An aspartate in a loop of the target, a transglycosylase SLT domain-containing protein from Gammaproteobacteria, drew polar contacts from both chains of the starting antibody Fv. All structures and outcomes reported here are model predictions, plausible but untested by experiment.

Target: MIDLPPNALIERAVEPEMLSKCIDFASKRFDVNKIVIRAIVNVEGGKIGTISKNSNGSYDLGVMQINTIHLKDIRKKYPRVGWRELAFNPCINIAVGTSILSERISESPNYWLGVGSYHSKTPKYRNRYLGKVKKAVATLIAGR

Starting design: VH: QVQLQESGPGLVKPSQTLSLTCSFSGFSLSNPVYKVGWIRQPSGKGLEWLAYIVDLDDATYNPSLKSRLTISKDTSKNQVSLKITSVTAADTAVYFCARGYVHYFDYWGQGTLVTVSS VL: DIQMTQSTSSLSASVGDRVTITCRASQRIYHRLAWYQQKPGKAVKLLIYYASRLQSGVPSRFSGSGSGTDYTLTISSLQQEDFATYFCQQGLNRLYTFGQGTKLEIK

The predicted pose of the binder on its target:
């Protein structure tokens, strides 16, 4: 007999109106253009409840696929935010992800190098990721 | 080369609307990484940020002045404008426009003096 | 709102001196701190961004440091052209505020 409830494996897309509200808040809070945030959300492809295991034993959590290596620093800035909030609360996830993104952009002499560094500081992976983000930006601008 | 230049009326009477224009070159607001902002400096005093504008996003205003400020853009002409309504002598200042990049202003215009006097 | 305080409004120094200018924020600003140089009749110049990063074209004698609420600008060997007013600025949460400035004068 199956004992697991059908909804024990929950990943849900963020509803479009909720996603827009989350992005607008994060954009204003951390001074990042909302088109860039939207592009990263599209490239990361995470959903509410997405938990992706990495080979080094860390996890990528939720909508923006925030890595658990950031949990200590996140706790210092936002004491009420843990891994559960990052995995299951889309607005908290997007706000925290945008905070990290803002940090990478702010510390870089080149905006797009900062954007790529959200994913990886290793040039090969950074540049590949940046290519995906730039395509997503172009698509979002064209779809207006 | 990135350049910004302010133009304004020089002299404005109290209660009128102050209109300023920033003309810039060497970048475009169609690039989502940039913003254009306005900062003012009364004689012998510090700098006060007023507003900035980006393409494809809402303008942002200094909350203490928001009710009197309007910022607008013409991306095709590389121009940004600022209006300040109901001016008083307290609005007498040098007005700068500047390119915003991330959380700071990396290129500034030389400034234009605006005097509010009857 | 975030207040930025430069406790020294005026500083006298000689060419060759090491000069330090301080800036304090009323709350943590997470390195969103810039330093600017202002001279009469000239455009304001960005020196330092992200608390410690040197802007392209700025001489290496300029450096920035600090964290939390306390930040400093250092000029390691003062040159004649460095006599100016220096402002710090925070850029957290889209709401920008400046320190009142520190005027560096020739002794």
């Amino acid at each position: 007999m199956i004992d697991l409830p059908p909804n024990a494996l929950i990943e849900r897309a963020v509803e479009p109106e909720m996603l827009s509200k989350c992005i607008d808040f994060a954009s204003k809070r951390f001074d990042v253009n909302k088109i860039v945030i939207r592009a990263i959300v599209n490239v990361e492809g995470g959903k509410i409840g997405t938990i992706s295991k990495n080979s080094n034993g860390s996890y990528d959590l939720g909508v923006m696929q925030i890595n658990t290596i950031h949990l200590k620093d996140i706790r210092k800035k936002y004491p009420r935010v843990g891994w559960r909030e990052l995995a299951f609360n889309p607005c908290i996830n997007i706000a925290v992800g945008t905070s990290i993104l803002s940090e990478r952009i702010s510390e870089s002499p080149n905006y797009w190098l900062g954007v790529g560094s959200y994913h990886s500081k290793t040039p090969k992976y950074r540049n590949r990721y940046l290519g995906k983000v730039k395509k997503a930006v172009a698509t979002l601008i064209a779809g207006r | 080369q990135v350049q910004l230049q302010e133009s304004g009326p020089g002299l404005v009477k109290p209660s009128q609307t102050l209109s300023l224009t920033c003309s810039f070159s060497g970048f475009s607001l169609s690039n989502p990484v940039y913003k254009v902002g306005w900062i003012r400096q009364p004689s012998g005093k510090g700098l006060e940020w007023l507003a900035y504008i980006v393409d494809l996003d809402d303008a942002t205003y200094n909350p203490s002045l928001k009710s009197r400020l309007t910022i607008s853009k013409d991306t095709s002409k590389n121009q940004v404008s600022l209006k300040i309504t109901s001016v008083t002598a307290a609005d007498t200042a040098v007005y700068f426009c500047a390119r915003g990049y991330v959380h700071y202003f990396d290129y500034w215009g030389q400034g234009t003096l605006v005097t509010v006097s009857s | 709102d975030i207040q930025m305080t430069q406790s020294t409004s005026s500083l006298s120094a000689s060419v060759g001196d090491r000069v330090t200018i301080t800036c304090r924020a009323s709350q943590r600003i997470y390195h969103r701190l810039a330093w600017y140089q202002q001279k009469p009749g000239k455009a304001v110049k960005l020196l330092i961004y992200y608390a410690s990063r040197l802007q392209s074209g700025v001489p290496s004698r300029f450096s920035g440091s600090g964290s939390g609420t306390d930040y400093t600008l250092t000029i390691s060997s003062l040159q004649q052209e460095d006599f100016a007013t220096y402002f710090c600025q925070q850029g957290l949460n889209r709401l920008y505020t400046f320190g009142q400035g520190t005027k560096l004068e020739i002794k």

Numbering is sequential along each chain, and binder residues are labeled heavy or light. The aspartate, target D31, formed salt bridges with heavy K35 and light R94 and hydrogen bonds with heavy Y52 and light Y96. Each variant was built on and compared with the best design so far, called the reference.

## Variant 1: heavy D55S

Heavy D55, in CDR-H2, made a backbone hydrogen bond to target N33. Heavy D55S was evaluated for its effect on binding, and the prediction was favorable. The serine also bonded to target N33, and heavy H103 gained contact with target D31. Removing a negative charge near that acidic residue may have helped. This variant became the reference.

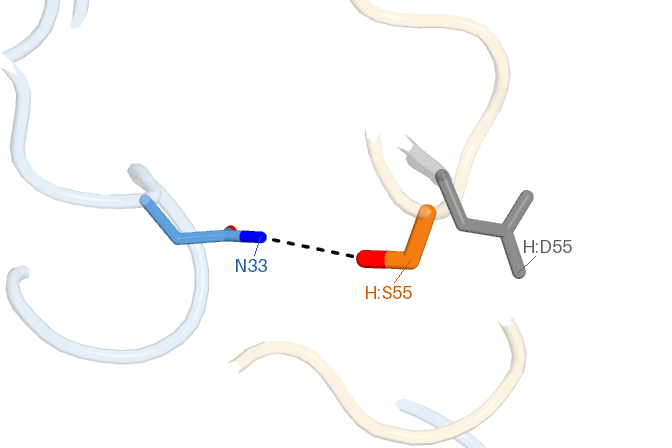
Heavy D55S beside target N33, with the old side chain gray, the new one orange and the target blue. In every panel, a dashed line is a polar contact in that particular model; the description keeps to bonds found in a majority of the models.

## Variant 2: heavy V102R/light R94E

Heavy V102 (CDR-H3) rested against target I105, while light R94 (CDR-L3) bonded to target S27 and lay against K28 and D31. Modeling suggested that, upon heavy V102R/light R94E, the binder lost much of its affinity. No reliable binding arrangement emerged. The glutamate was probably repelled by target D31 and the arginine may have been too bulky, but their effects were not separated.

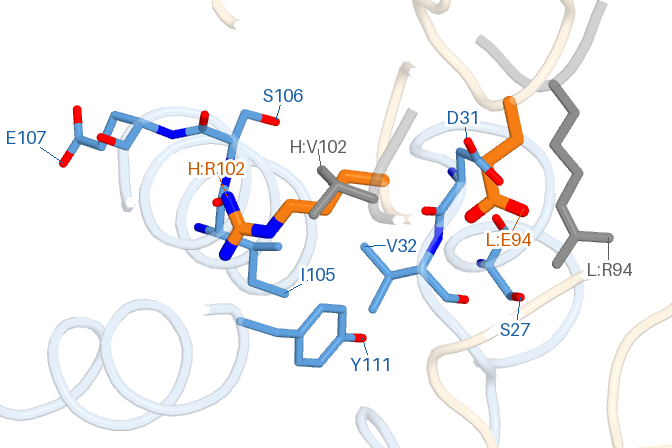
Heavy V102R/light R94E overlaid on the reference pose, near target S27, D31 and I105.

## Variant 3: heavy V54Y/L56D

In CDR-H2, heavy V54 grazed target N33, and heavy L56 contacted target I35 and R144. Benchmarked against the reference, heavy V54Y/L56D ranked about equally for predicted binding. The tyrosine bonded to target D31 and leaned on N33, whereas the aspartate made only marginal contact, and heavy S55 and H103 lost hydrogen bonds. Gains and losses may have canceled, and the reference was kept.

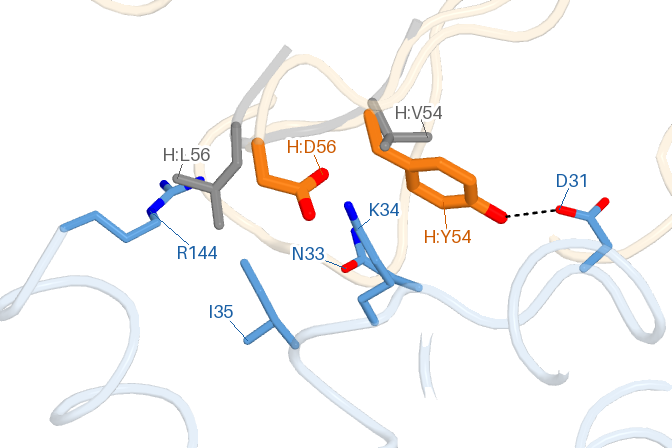
Heavy V54Y/L56D with target D31, N33, I35 and R144.

## Variant 4: light Y49I/Y50K

Light Y49, a framework residue, skimmed target S108 and P109. Light Y50, in CDR-L2, hydrogen-bonded to target E103 and lay across S106 and E107. Introducing light Y49I/Y50K sharply decreased the predicted affinity, and the binder could not be placed with confidence. Nearby target glutamates were apparently not enough to make the lysine-bearing pair a substitute for the tyrosines, though either mutation could have been responsible.

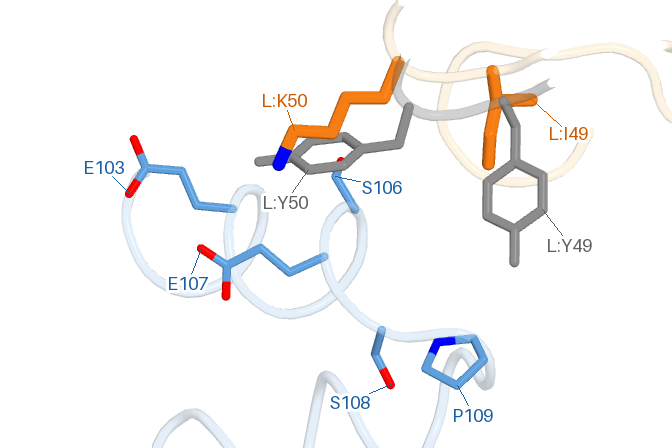
Light Y49I/Y50K with target E103, S106, E107, S108 and P109.

## Variant 5: light Y50D

Light Y50D replaced only the tyrosine that touched target E103, S106 and E107. Its computed effect on binding was strongly unfavorable, with no dependable pose. An aspartate here would face the target's glutamates, so charge repulsion is a likely cause.

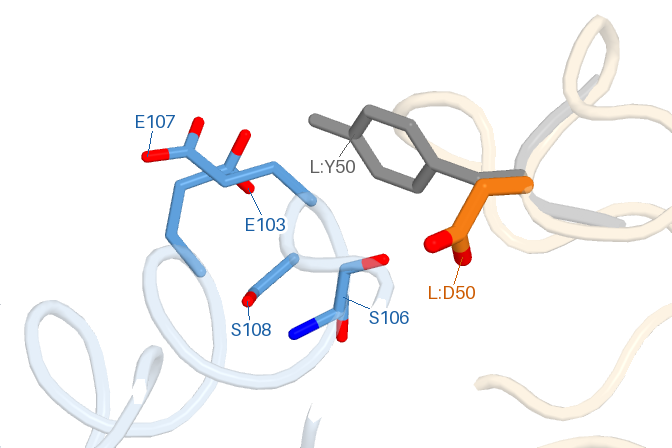
Light Y50D overlaid on the reference pose, near target E103, S106 and E107.

## Variant 6: heavy Y101F

Heavy Y101, in CDR-H3, sat against target Y111 and hydrogen-bonded to its backbone. Modeling suggested that the binder lost affinity upon heavy Y101F. The ring contact survived but the bond did not, and heavy H103 lost its hold on target D31. The tyrosine hydroxyl probably helped to anchor this loop.

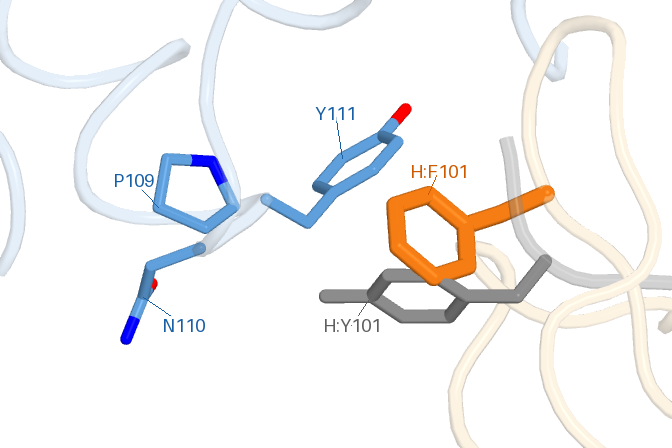
Heavy Y101F with target P109, N110 and Y111.

## Variant 7: heavy L56E/light Y30N

Heavy L56 touched target I35 and R144, while light Y30, in CDR-L1, had no persistent partner. Against the reference, heavy L56E/light Y30N ranked higher for predicted binding. The glutamate lay along target K34 and I35 and formed a salt bridge with R144, and the asparagine bonded to target E103. Either new interaction could explain the gain. Both mutations were carried forward.

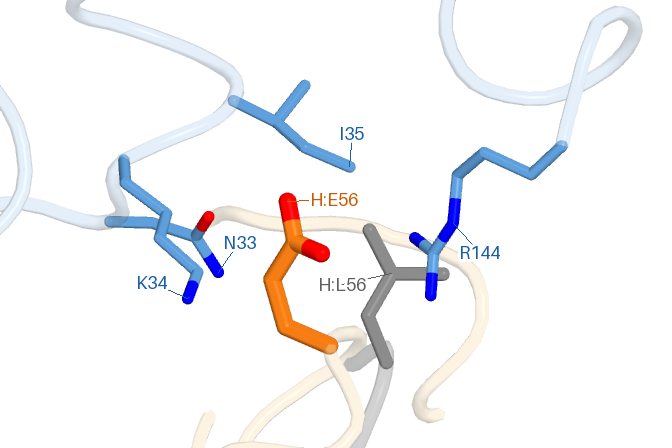
Heavy L56E with target N33, K34, I35 and R144.

## Variant 8: light Y50G

Light Y50G removed the side chain that bonded to target E103 and covered S106 and E107. Introducing it decreased the modeled affinity. Glycine made no lasting contact, and light R94 lost a hydrogen bond to target S27. Leaving this part of the target helix without a partner probably accounted for the decline.

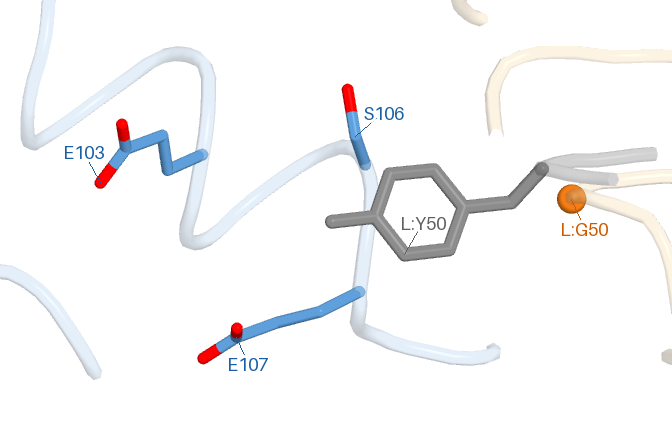
Light Y50G with target E103, S106 and E107.

## Variant 9: heavy V102F

In the current reference, heavy V102 contacted target I105 and S106. Heavy V102F was assessed for binding, and the prediction was unfavorable. The phenylalanine kept those contacts and also reached target S102, so lost contacts do not explain the result. The larger ring may have crowded the helix.

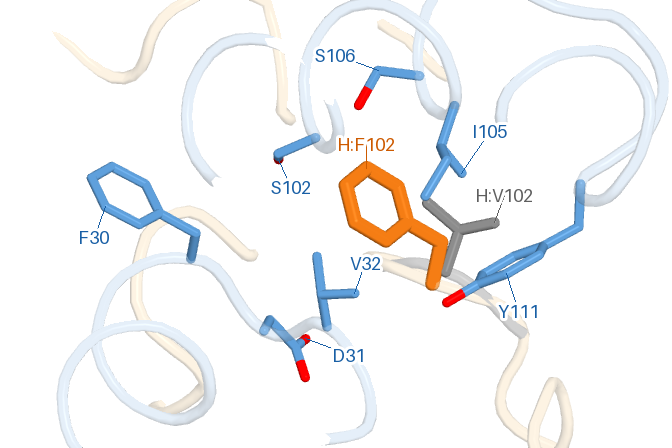
Heavy V102F with target F30, D31, S102, I105 and S106.

## Variant 10: heavy E56F

Heavy E56 touched target K34 and I35 and was salt-bridged to R144. Modeling suggested that, upon heavy E56F, the binder gained affinity. The ring settled against target I35, I141 and R144, and heavy D57 gained a hydrogen bond to target S27. Covering the nonpolar isoleucines was apparently worth more than the salt bridge. This variant became the reference.

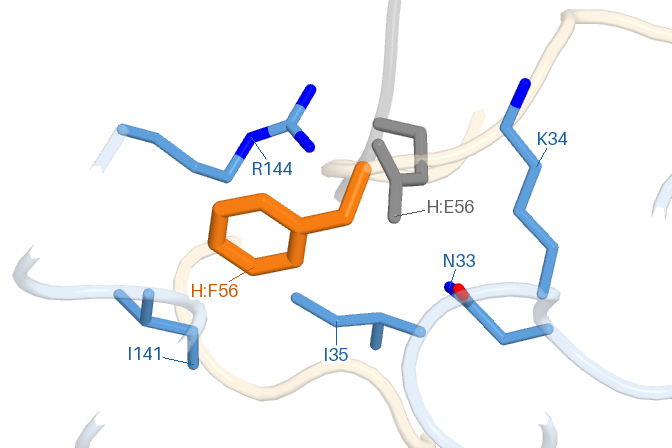
Heavy E56F with target K34, I35, I141 and R144.

## Variant 11: heavy V102A

Heavy V102A shortened the side chain resting on target I105. Benchmarked against the reference, it ranked about equally for computed binding. The alanine only brushed target D31, I105 and Y111, while heavy H103 gained contacts with target S102 and S106. The valine's contact seemed dispensable or easily offset, but the mutation was not adopted.

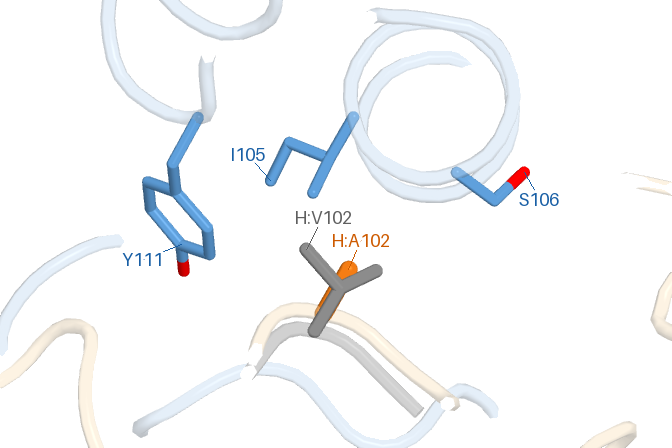
Heavy V102A with target I105, S106 and Y111.

## Variant 12: heavy V54T

Heavy V54 made only glancing contact with target N33. Introducing heavy V54T greatly decreased the predicted affinity. Threonine touched that residue just as lightly, although heavy P32 lost contact with target I35 and heavy D57 lost its bond to target S27. The loop may have shifted, but the contacts do not explain so large a loss.

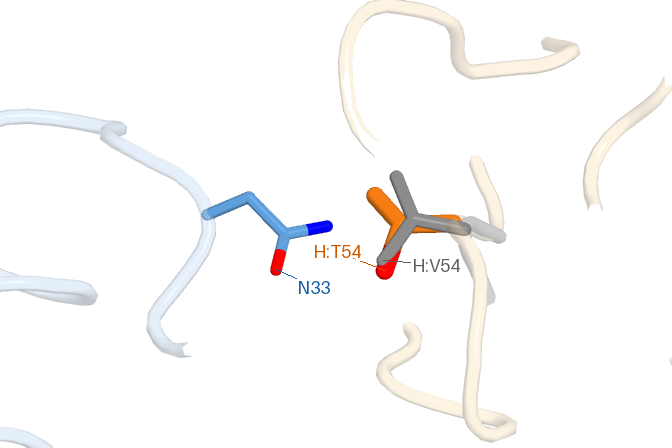
Heavy V54T with target N33.

## Variant 13: light Y50S

Light Y50 still engaged target E103, S106 and E107. Light Y50S was evaluated for its effect on binding, and the prediction was neutral. The serine bonded to the backbone of target S106, and light R32 gained bonds to target S102 and S106. These interactions, not gained with glycine, may have compensated for the missing ring. The reference kept its tyrosine.

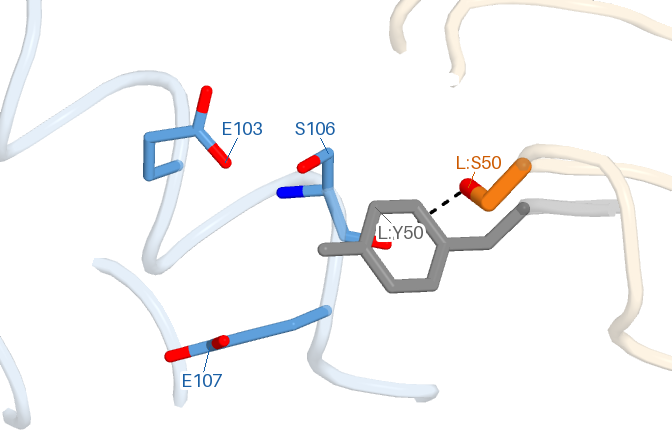
Light Y50S with target E103, S106 and E107.

## Variant 14: heavy F56V

Heavy F56 covered target I35, I141 and R144. Modeling indicated that the binder lost affinity upon heavy F56V. Valine contacted target K34 and I35 but no longer I141 or R144, and heavy D57 lost its bond to target S27. Reach, as well as nonpolar character, appeared to matter here.

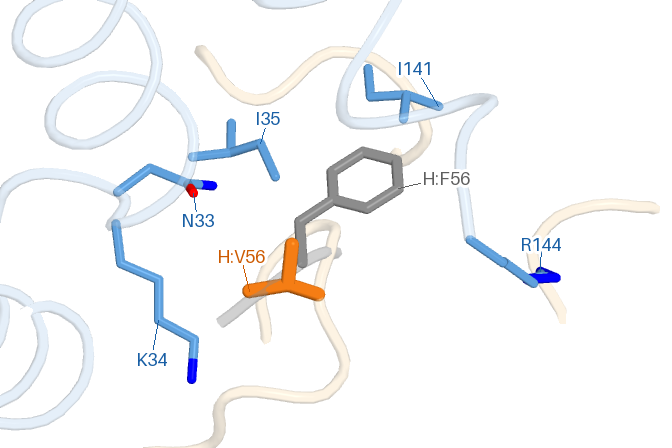
Heavy F56V with target K34, I35, I141 and R144.

## Variant 15: heavy F56S/light Y50H

Heavy F56S/light Y50H replaced both the ring on target I35, I141 and R144 and the ring on target E103, S106 and E107. Compared with the reference, the variant ranked far lower for predicted binding. The serine retained only target I35. The histidine stayed against target S106 and E107 but bonded to S106 instead of E103. Lost nonpolar contact at heavy position 56 probably contributed, as with valine, though the histidine's share is unknown.

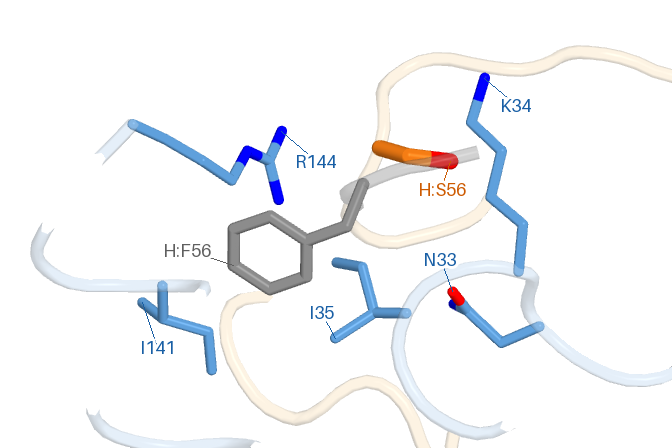
Heavy F56S with target K34, I35, I141 and R144.

## Variant 16: heavy S55N

Heavy S55 now met target N33 through a backbone hydrogen bond. Introducing heavy S55N left the predicted affinity essentially unchanged. Asparagine preserved the bond, consistent with a position that accepts either uncharged polar side chain. Serine was retained.

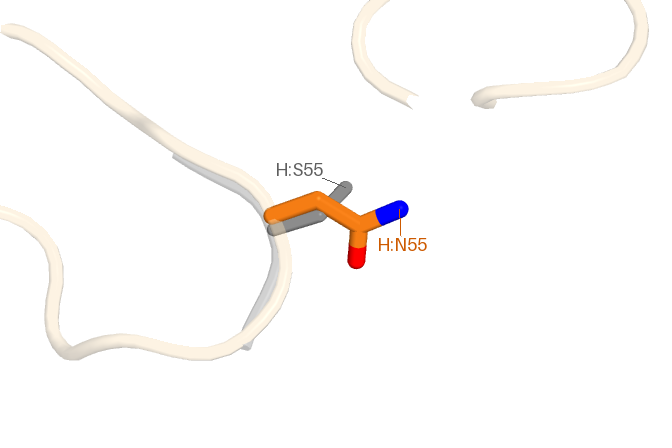
Heavy S55N, with no target residue close enough to be drawn.

## Final design

The best design was variant 10, which carried heavy D55S/L56F and light Y30N relative to the start. It ranked far above the starting design for predicted binding, and its interface was modeled with confidence.

Final design: VH: QVQLQESGPGLVKPSQTLSLTCSFSGFSLSNPVYKVGWIRQPSGKGLEWLAYIVSFDDATYNPSLKSRLTISKDTSKNQVSLKITSVTAADTAVYFCARGYVHYFDYWGQGTLVTVSS VL: DIQMTQSTSSLSASVGDRVTITCRASQRINHRLAWYQQKPGKAVKLLIYYASRLQSGVPSRFSGSGSGTDYTLTISSLQQEDFATYFCQQGLNRLYTFGQGTKLEIK

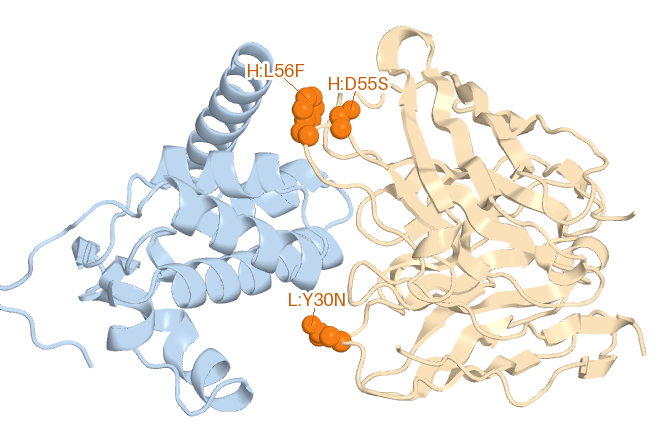
The final complex, with the target pale blue, the binder pale orange and the side chains that differ from the start as orange spheres.

## What the predictions favored

The favored binder surrounded target D31 with positive charges and hydrogen-bond donors: heavy K35, Y52 and H103, and light R94 and Y96. At target Y111, heavy position 101 did better with tyrosine, whose hydroxyl could reach the backbone. The patch formed by target I35, I141 and R144 preferred a large aromatic residue at heavy position 56, alongside an uncharged polar residue at heavy 55. Along target E103 to E107, the predictions favored tyrosine or serine at light position 50, accompanied by light N30, R32 and R53, and a small nonpolar residue at heavy 102.

The predictions argued against aspartate or glycine at light 50, phenylalanine at heavy 101 or 102, valine at heavy 56 and threonine at heavy 54. Heavy V102R/light R94E, light Y49I/Y50K and heavy F56S/light Y50H were also strongly disfavored, though tested only as pairs.